Substitutions in a nanobody designed against a PRC-barrel protein

The target was a PRC-barrel domain-containing protein from Streptacidiphilus: MSHRLWSYPSDSAVVAGEDVTGYRVEAADGPVGHVEAVLDRDERRCLIVDTGTWILGRRVVVPAGTVARVDCAAKAVHVALTRDQIKGAPAFERDDDFWTTLGRYYGAFPGFGPML

The starting nanobody, numbered sequentially along its chain, was: QVQLVESGGGLVRTGGSLRLSCAASGSTDSKYNFKWYRQAPGLQREWIATIFENDLIVYASSVEGRFTGSRENEETVYLYLNNLEPEDTAVYYCEVTDYSSDDKYWGQGTQVTVSS

Structure prediction before any mutation:
């Protein structure tokens, strides 16, 4: 299992203890929503993002490793993803396989794949 | 306030290459995320790449593999355009957003024209 996908950058404010709940989330090509919760599930660190009206109130799970930067002054989280990549991610479900499916999805993008 | 100047455009044949540059000036201490856009006649402006503050780069699928971004320093980035095709003909712009104020800063653009 690749820990890089589920770990924030070592210099991020989240690692330093900043609570990013409520921060805006910005993809490379535009806004995504706001951080609803910061989650650590079995060392799979991620953000739960409320997409507001963009995806009809759908919540999406963004792995910690996709965070490019946390800007505390602007209260923004910048993710190294496009809005289409986020929209195409598996819907958040109670399915036992959700976390494996999510990891496989994001791990297919360059720079986030499994460590060999 | 930030002022941006794009340069490096020109007329090139299909299959050719160009290097665009974007230089920022102004009174801010922040390292910028630089975004590249292009606008062909009669079309809406299209996002094509973001060079993040931490030097991660994300590309639109339409240009991935052909265009390469880089950062020279906190105030200057490049976009290398390779294997150009006539549909790449557009004015290319760079943009910086101050997320604290939501102010966007644009350059005047640089024309790229690709002939057959």
């Amino acid at each position: 299992m690749s820990h890089r996908l589920w770990s924030y950058p070592s210099d991020s404010a989240v690692v330093a203890g900043e609570d990013v709940t409520g921060y805006r989330v910005e993809a490379a090509d535009g806004p995504v929503g706001h951080v609803e919760a910061v989650l650590d599930r079995d060392e799979r660190r991620c953000l739960i993002v409320d997409t507001g009206t963009w995806i009809l109130g759908r919540r999406v799970v963004v792995p910690a490793g996709t965070v490019a930067r946390v800007d505390c002054a602007a209260k923004a989280v910048h993710v190294a993803l496009t809005r289409d990549q986020i929209k195409g991610a598996p819907a958040f479900e109670r399915d036992d396989d959700f976390w494996t499916t999510l990891g496989r999805y994001y791990g297919a993008f360059p720079g986030f794949g499994p460590m060999l | 306030q930030v002022q941006l100047v794009e340069s490096g455009g020109g007329l090139v044949r299909t299959g050719g290459s160009l290097r665009l540059s974007c230089a920022a000036s102004g009174s801010t201490d922040s390292k910028y995320n630089f975004k590249w856009y292009r606008q062909a006649p009669g079309l809406q402006r299209e996002w094509i790449a973001t060079i993040f503050e931490n030097d991660l780069i994300v590309y639109a699928s339409s240009v991935e593999g052909r265009f390469t971004g880089s950062r020279e320093n906190e105030e200057t980035v490049y976009l290398y355009l390779n294997n150009l095709e006539p549909e790449d003909t557009a004015v290319y712009y760079c943009e910086v957003t101050d997320y604290s104020s939501d102010d966007k800063y644009w350059g005047q653009g640089t024309q790229v024209t690709v002939s057959s």

All structures and effects described here were predicted by computation, and none was measured.

The complex formed by the target and the nanobody bearing Asp102Thr was predicted to be far looser than with the starting design, our baseline. Asp102, in CDR3, had formed a salt bridge with the target's Arg24. Threonine has no charge to offer an arginine, which may be why the mutant could not be placed reliably on the target.

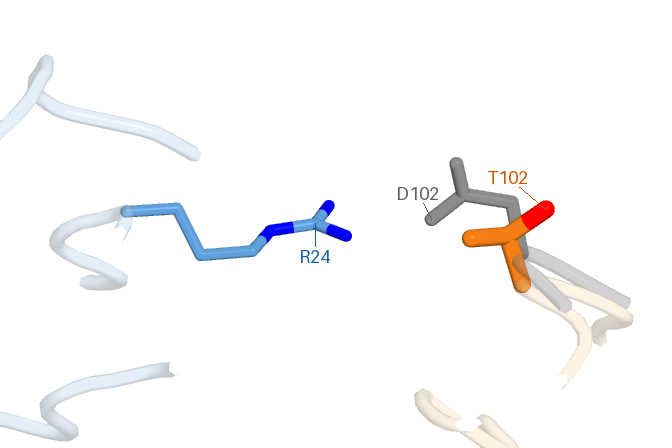
Asp102Thr overlaid on the baseline pose beside Arg24, with the old side chain in gray, the new one in orange and the target's residues in blue. The close-ups each come from a single predicted structure, whose polar contacts are dashed; a bond that most other predictions lack is treated as absent in the text.

The modelled interaction between the target and the Asn33Ile mutant suffered. Asn33, in CDR1, had only grazed the target's His78, yet with isoleucine the binding mode became uncertain. A branched hydrocarbon probably suited this polar neighbor less well than an amide did.

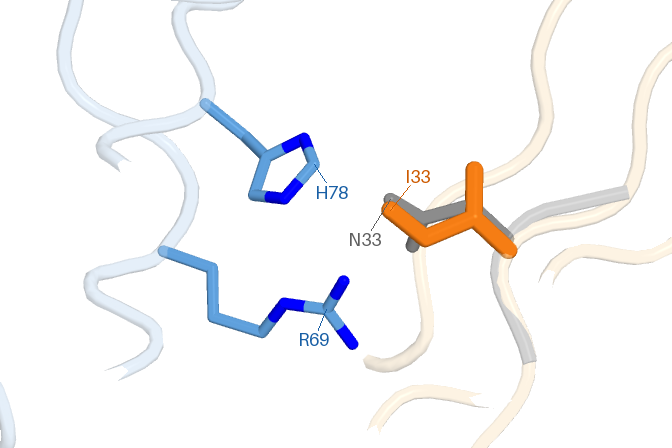
Asn33Ile with the target's Arg69 and His78.

After Lys31Gly, predicted affinity for the target improved. Lys31, also in CDR1, had made no consistent contact, whereas glycine brushed the target's Arg69. So light a touch hardly explains the gain, but removing a positive charge near an arginine may have helped, as may glycine's freer backbone. This mutant became the baseline, and Gly31 was carried forward.

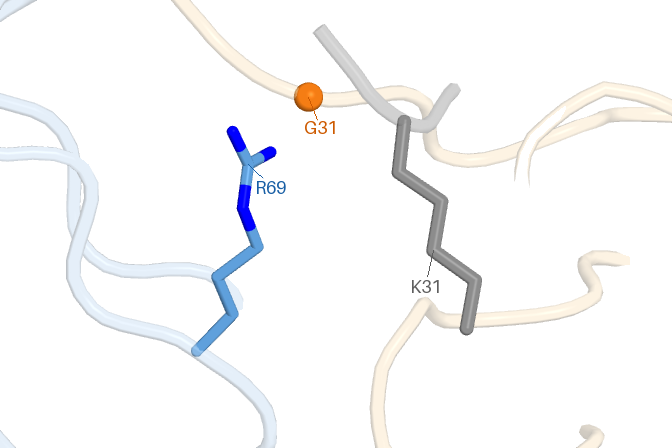
Lys31Gly with the target's Arg69.

Mutant Tyr99Pro behaved in the model as a severely compromised binder. In CDR3, Tyr99 had rested against the target's Glu26 and His78 while its backbone hydrogen-bonded to Arg24. With proline, no dependable arrangement emerged. Proline lacks the broad aromatic ring and restricts the backbone, so it could have disturbed both kinds of contact.

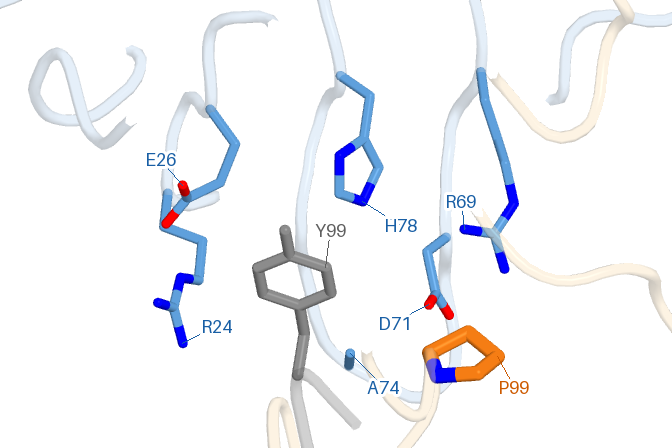
Tyr99Pro overlaid on the baseline pose, with the target's Arg24, Glu26, His78 and nearby residues.

For Thr97Asp, the model expected binding to fall sharply. Thr97, in CDR3, had no regular partner on the target, so lost contacts do not explain why the mutant's placement was unreliable. Perhaps threonine supported the shape of the loop in a way that a charged aspartate could not.

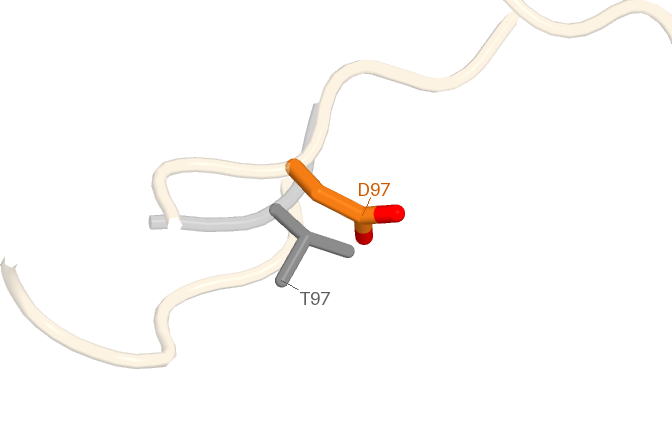
Thr97Asp, with no target residue close enough to be drawn.

Let's talk about Ser30Gly. It hurt predicted binding. Ser30, in CDR1, had lightly touched the target's Arg69 and Asp71, and glycine kept neither contact. Those touches may have mattered, or a second glycine beside Gly31 may have left the loop too flexible.

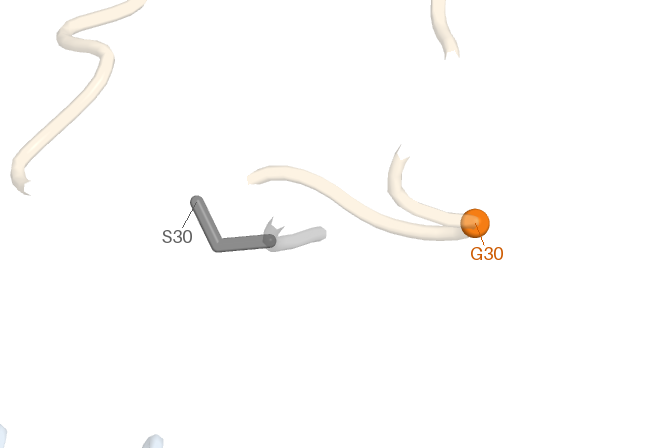
Ser30Gly, with the old binder overlaid on the new pose and no target residue close enough to be drawn.

The complex with Asp102Thr, now made alongside Gly31, was predicted to be much looser than with the baseline. Once again the binder lost the charge that paired with the target's Arg24, and its position became uncertain. The gain in CDR1 evidently could not compensate.

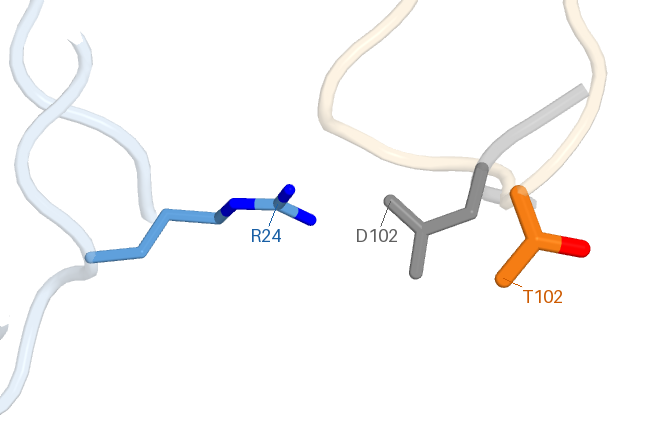
Asp102Thr overlaid on the baseline pose, with the target's Arg24.

The computed interaction with the Tyr99Glu mutant suffered heavily, and no trustworthy complex was found. Glutamate can make the same backbone hydrogen bonds as tyrosine, but it replaced the ring lying against the target's Glu26 and His78 with a negative charge that Glu26 might repel. Since proline had also fared badly, the missing ring was the simplest shared explanation.

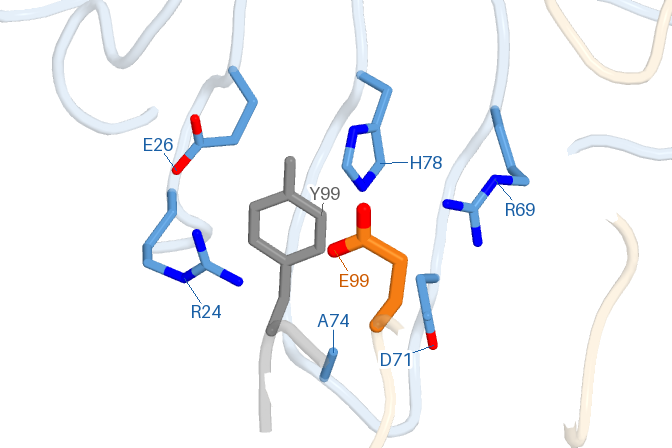
Tyr99Glu with the target's Arg24, Glu26, His78 and nearby residues.

After Phe52Ile, predicted affinity was greatly reduced. Phe52, in CDR2, had nestled against the target's Ala28, Ala68, His78, Val79 and Ala80, and the mutant found no convincing fit. Isoleucine is hydrophobic too, but smaller and branched near the backbone. It probably could not cover this patch of mostly small side chains as a flat ring did.

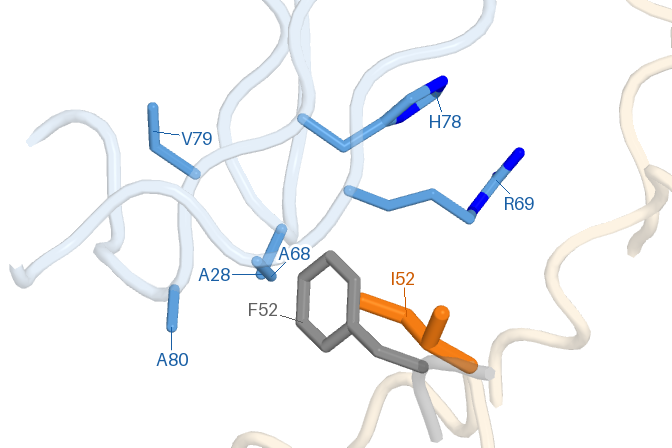
Phe52Ile with the target's Ala28, Ala68, Arg69, His78, Val79 and Ala80.

Mutant Asp102Tyr behaved as a much poorer binder in the prediction, without a well-defined position on the target. An aromatic ring can stack against an arginine, but here it apparently could not replace the salt bridge to the target's Arg24. As with threonine, the negative charge was gone.

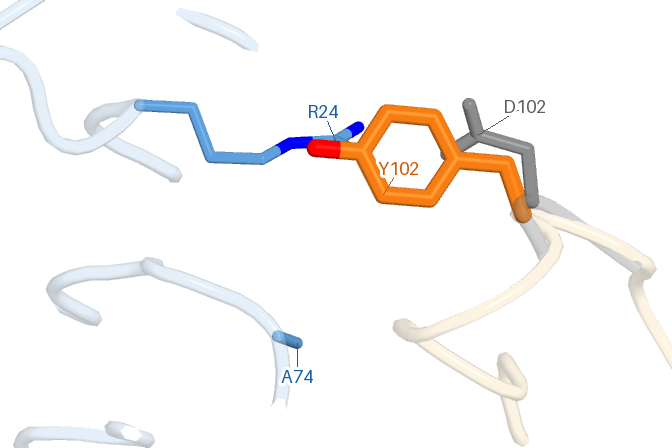
Asp102Tyr overlaid on the baseline pose, with the target's Arg24 and Ala74.

For Ser100Tyr, the model expected binding to hold about level. Ser100, in CDR3, had skimmed the target's Ala73 and Ala74, and tyrosine settled against Ala74. There seemed to be room for a large side chain beside this target loop, but the closer contact brought no clear benefit, and the baseline kept its serine.

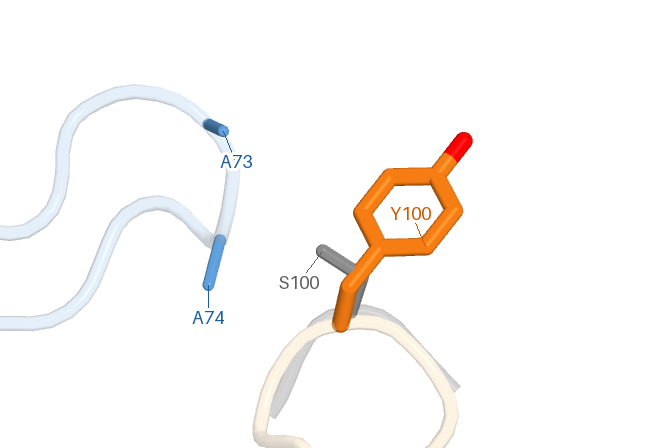
Ser100Tyr with the target's Ala73 and Ala74.

Now consider Asn33Tyr. It badly hurt predicted binding. In the Gly31 baseline, Asn33 hydrogen-bonded to the target's His78, and with tyrosine the complex could no longer be modelled with any certainty. Taken with isoleucine, this suggested a need for a compact polar group, since tyrosine's hydroxyl sits too far out to mimic the amide.

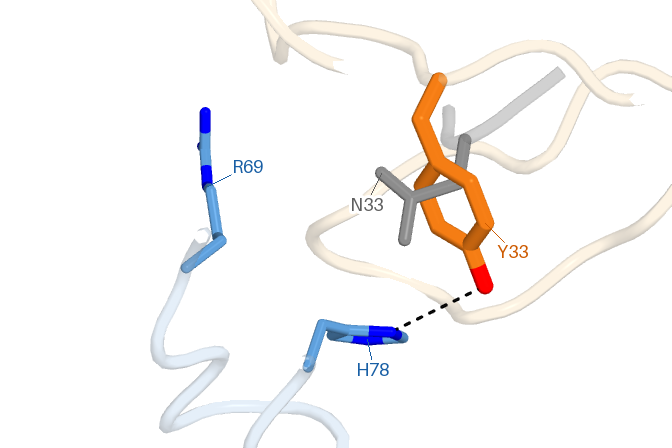
Asn33Tyr with the target's Arg69 and His78.

The complex bearing Ser100Asp was predicted to be far looser than with the baseline. Serine's faint contacts with the target's Ala73 and Ala74 gave way to an unresolved binding mode. Because tyrosine had been tolerated, size was an unlikely cause. More plausibly, a negative charge was unwelcome beside alanines that offered it no partner.

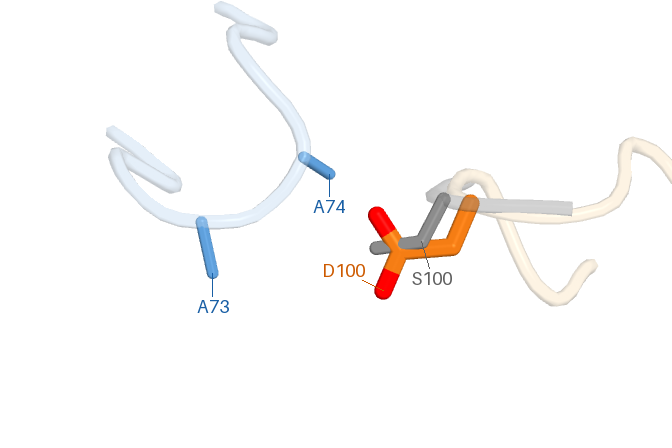
Ser100Asp with the target's Ala73 and Ala74.

The modelled interaction with the Glu53Pro mutant benefited greatly. Glu53, in CDR2, had lain against the target's Arg69 and formed a salt bridge with it. Proline gave up the bridge but stayed against the arginine, and the binder's Asn33 gained a hydrogen bond to Arg69. Meanwhile, Phe52 lost contact with the target's Val79, and Asn54 no longer pressed against Ala68, although it kept its hydrogen bond there.

Proline may have stiffened CDR2 in a favorable shape, or removing glutamate may have freed Arg69 to engage CDR1. This mutant became the baseline, carrying both Gly31 and Pro53.

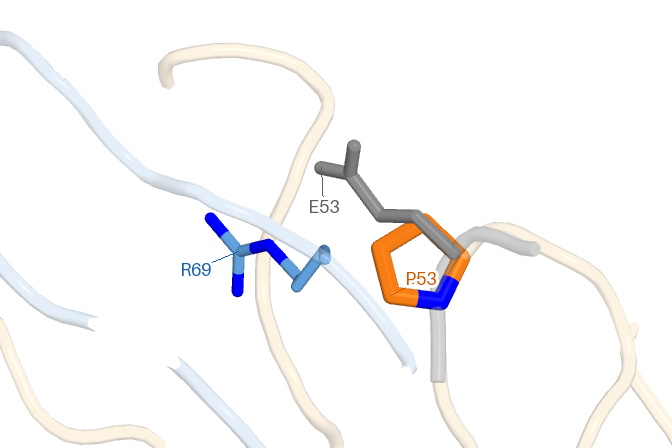
Glu53Pro with the target's Arg69.

After Thr50Val, predicted affinity dropped steeply. Thr50, in CDR2, had both touched the target's Ala28 and hydrogen-bonded to its backbone. Valine has nearly the same shape, with a methyl in place of the hydroxyl. It kept the touch but lost the hydrogen bond, and the binder's Phe52 also lost contact with Ala28. That pointed to the hydroxyl as an anchor for this part of the interface.

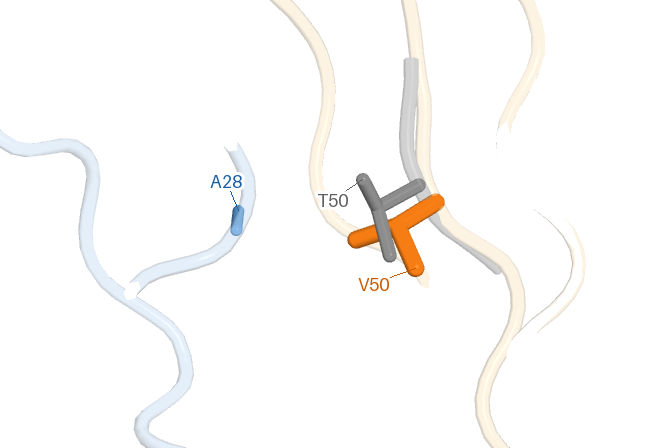
Thr50Val with the target's Ala28.

Mutant Thr50Phe behaved in the model as a far weaker binder, and its placement was unreliable. Like valine, phenylalanine cannot make the side-chain hydrogen bond to the backbone of the target's Ala28. Its ring probably also crowded a space that had suited threonine.

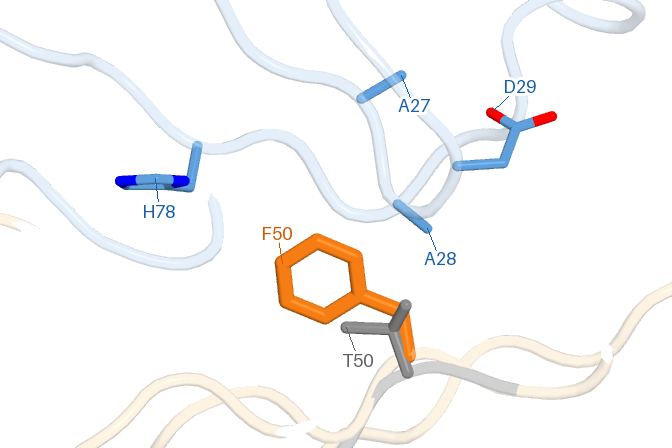
Thr50Phe overlaid on the baseline pose, with the target's Ala27, Ala28, Asp29 and His78.

For Asp102Ser, the model expected binding to fall. The salt bridge with the target's Arg24 dwindled to a glancing contact. The loss was milder than with threonine or tyrosine, though those had been made in earlier baselines, so serine itself may not have been the reason. Every neutral replacement tried here pointed to the value of the charge.

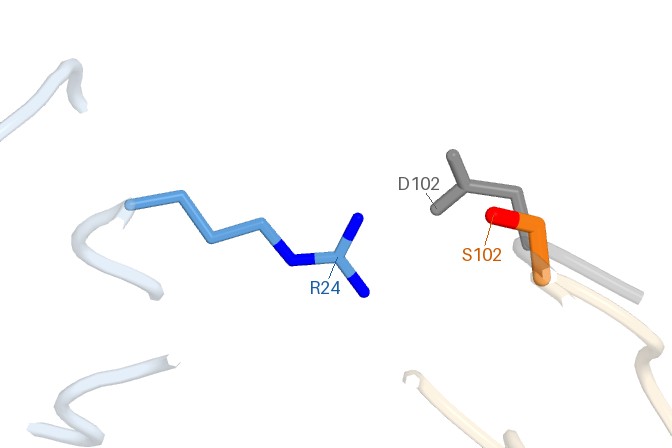
Asp102Ser with the target's Arg24.

The best design overall was Lys31Gly/Glu53Pro, with a confidently modelled interface and predicted binding far better than at the start: QVQLVESGGGLVRTGGSLRLSCAASGSTDSGYNFKWYRQAPGLQREWIATIFPNDLIVYASSVEGRFTGSRENEETVYLYLNNLEPEDTAVYYCEVTDYSSDDKYWGQGTQVTVSS

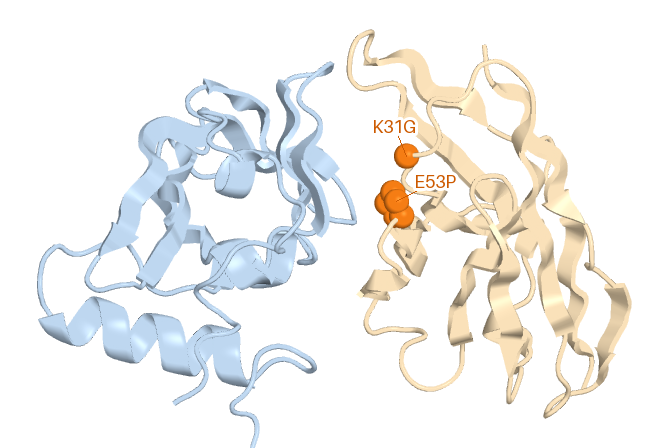
The whole final complex, with the target in pale blue, the binder in pale orange and the side chains changed from the start as orange spheres.

So what did this target want? Around its Ala28, Ala68, His78 and Ala80, the predictions favored an aromatic ring at binder position 52, together with a small hydroxyl-bearing side chain at 50 to reach the Ala28 backbone. The framework's Trp47 also hydrogen-bonded to that backbone and lay against the target's Ala28, Asp29 and Thr82, while CDR2's Asn54, Leu56 and Val58 covered Ala68, Ala28 and Ala80 between them. Those supporting residues were never varied, so their importance remained untested.

The target's two contacted arginines called for different partners. At Arg24, the predictions favored the negative charge of binder Asp102, with the aromatic Tyr99 bonding through its backbone and lying across Arg24, Glu26 and His78. At Arg69, they favored neutral partners: Pro53 against its side, a backbone hydrogen bond from Gly31, and the compact amide of Asn33, which also bonded to His78.

Finally, the predictions favored keeping the binder's Ser30 and Thr97, and allowed serine or tyrosine at 100. They argued against acids at 97, 99 and 100, against hydrophobic or bulky replacements at 33 and 50, and against giving up the rings at 52 and 99 or the charge at 102.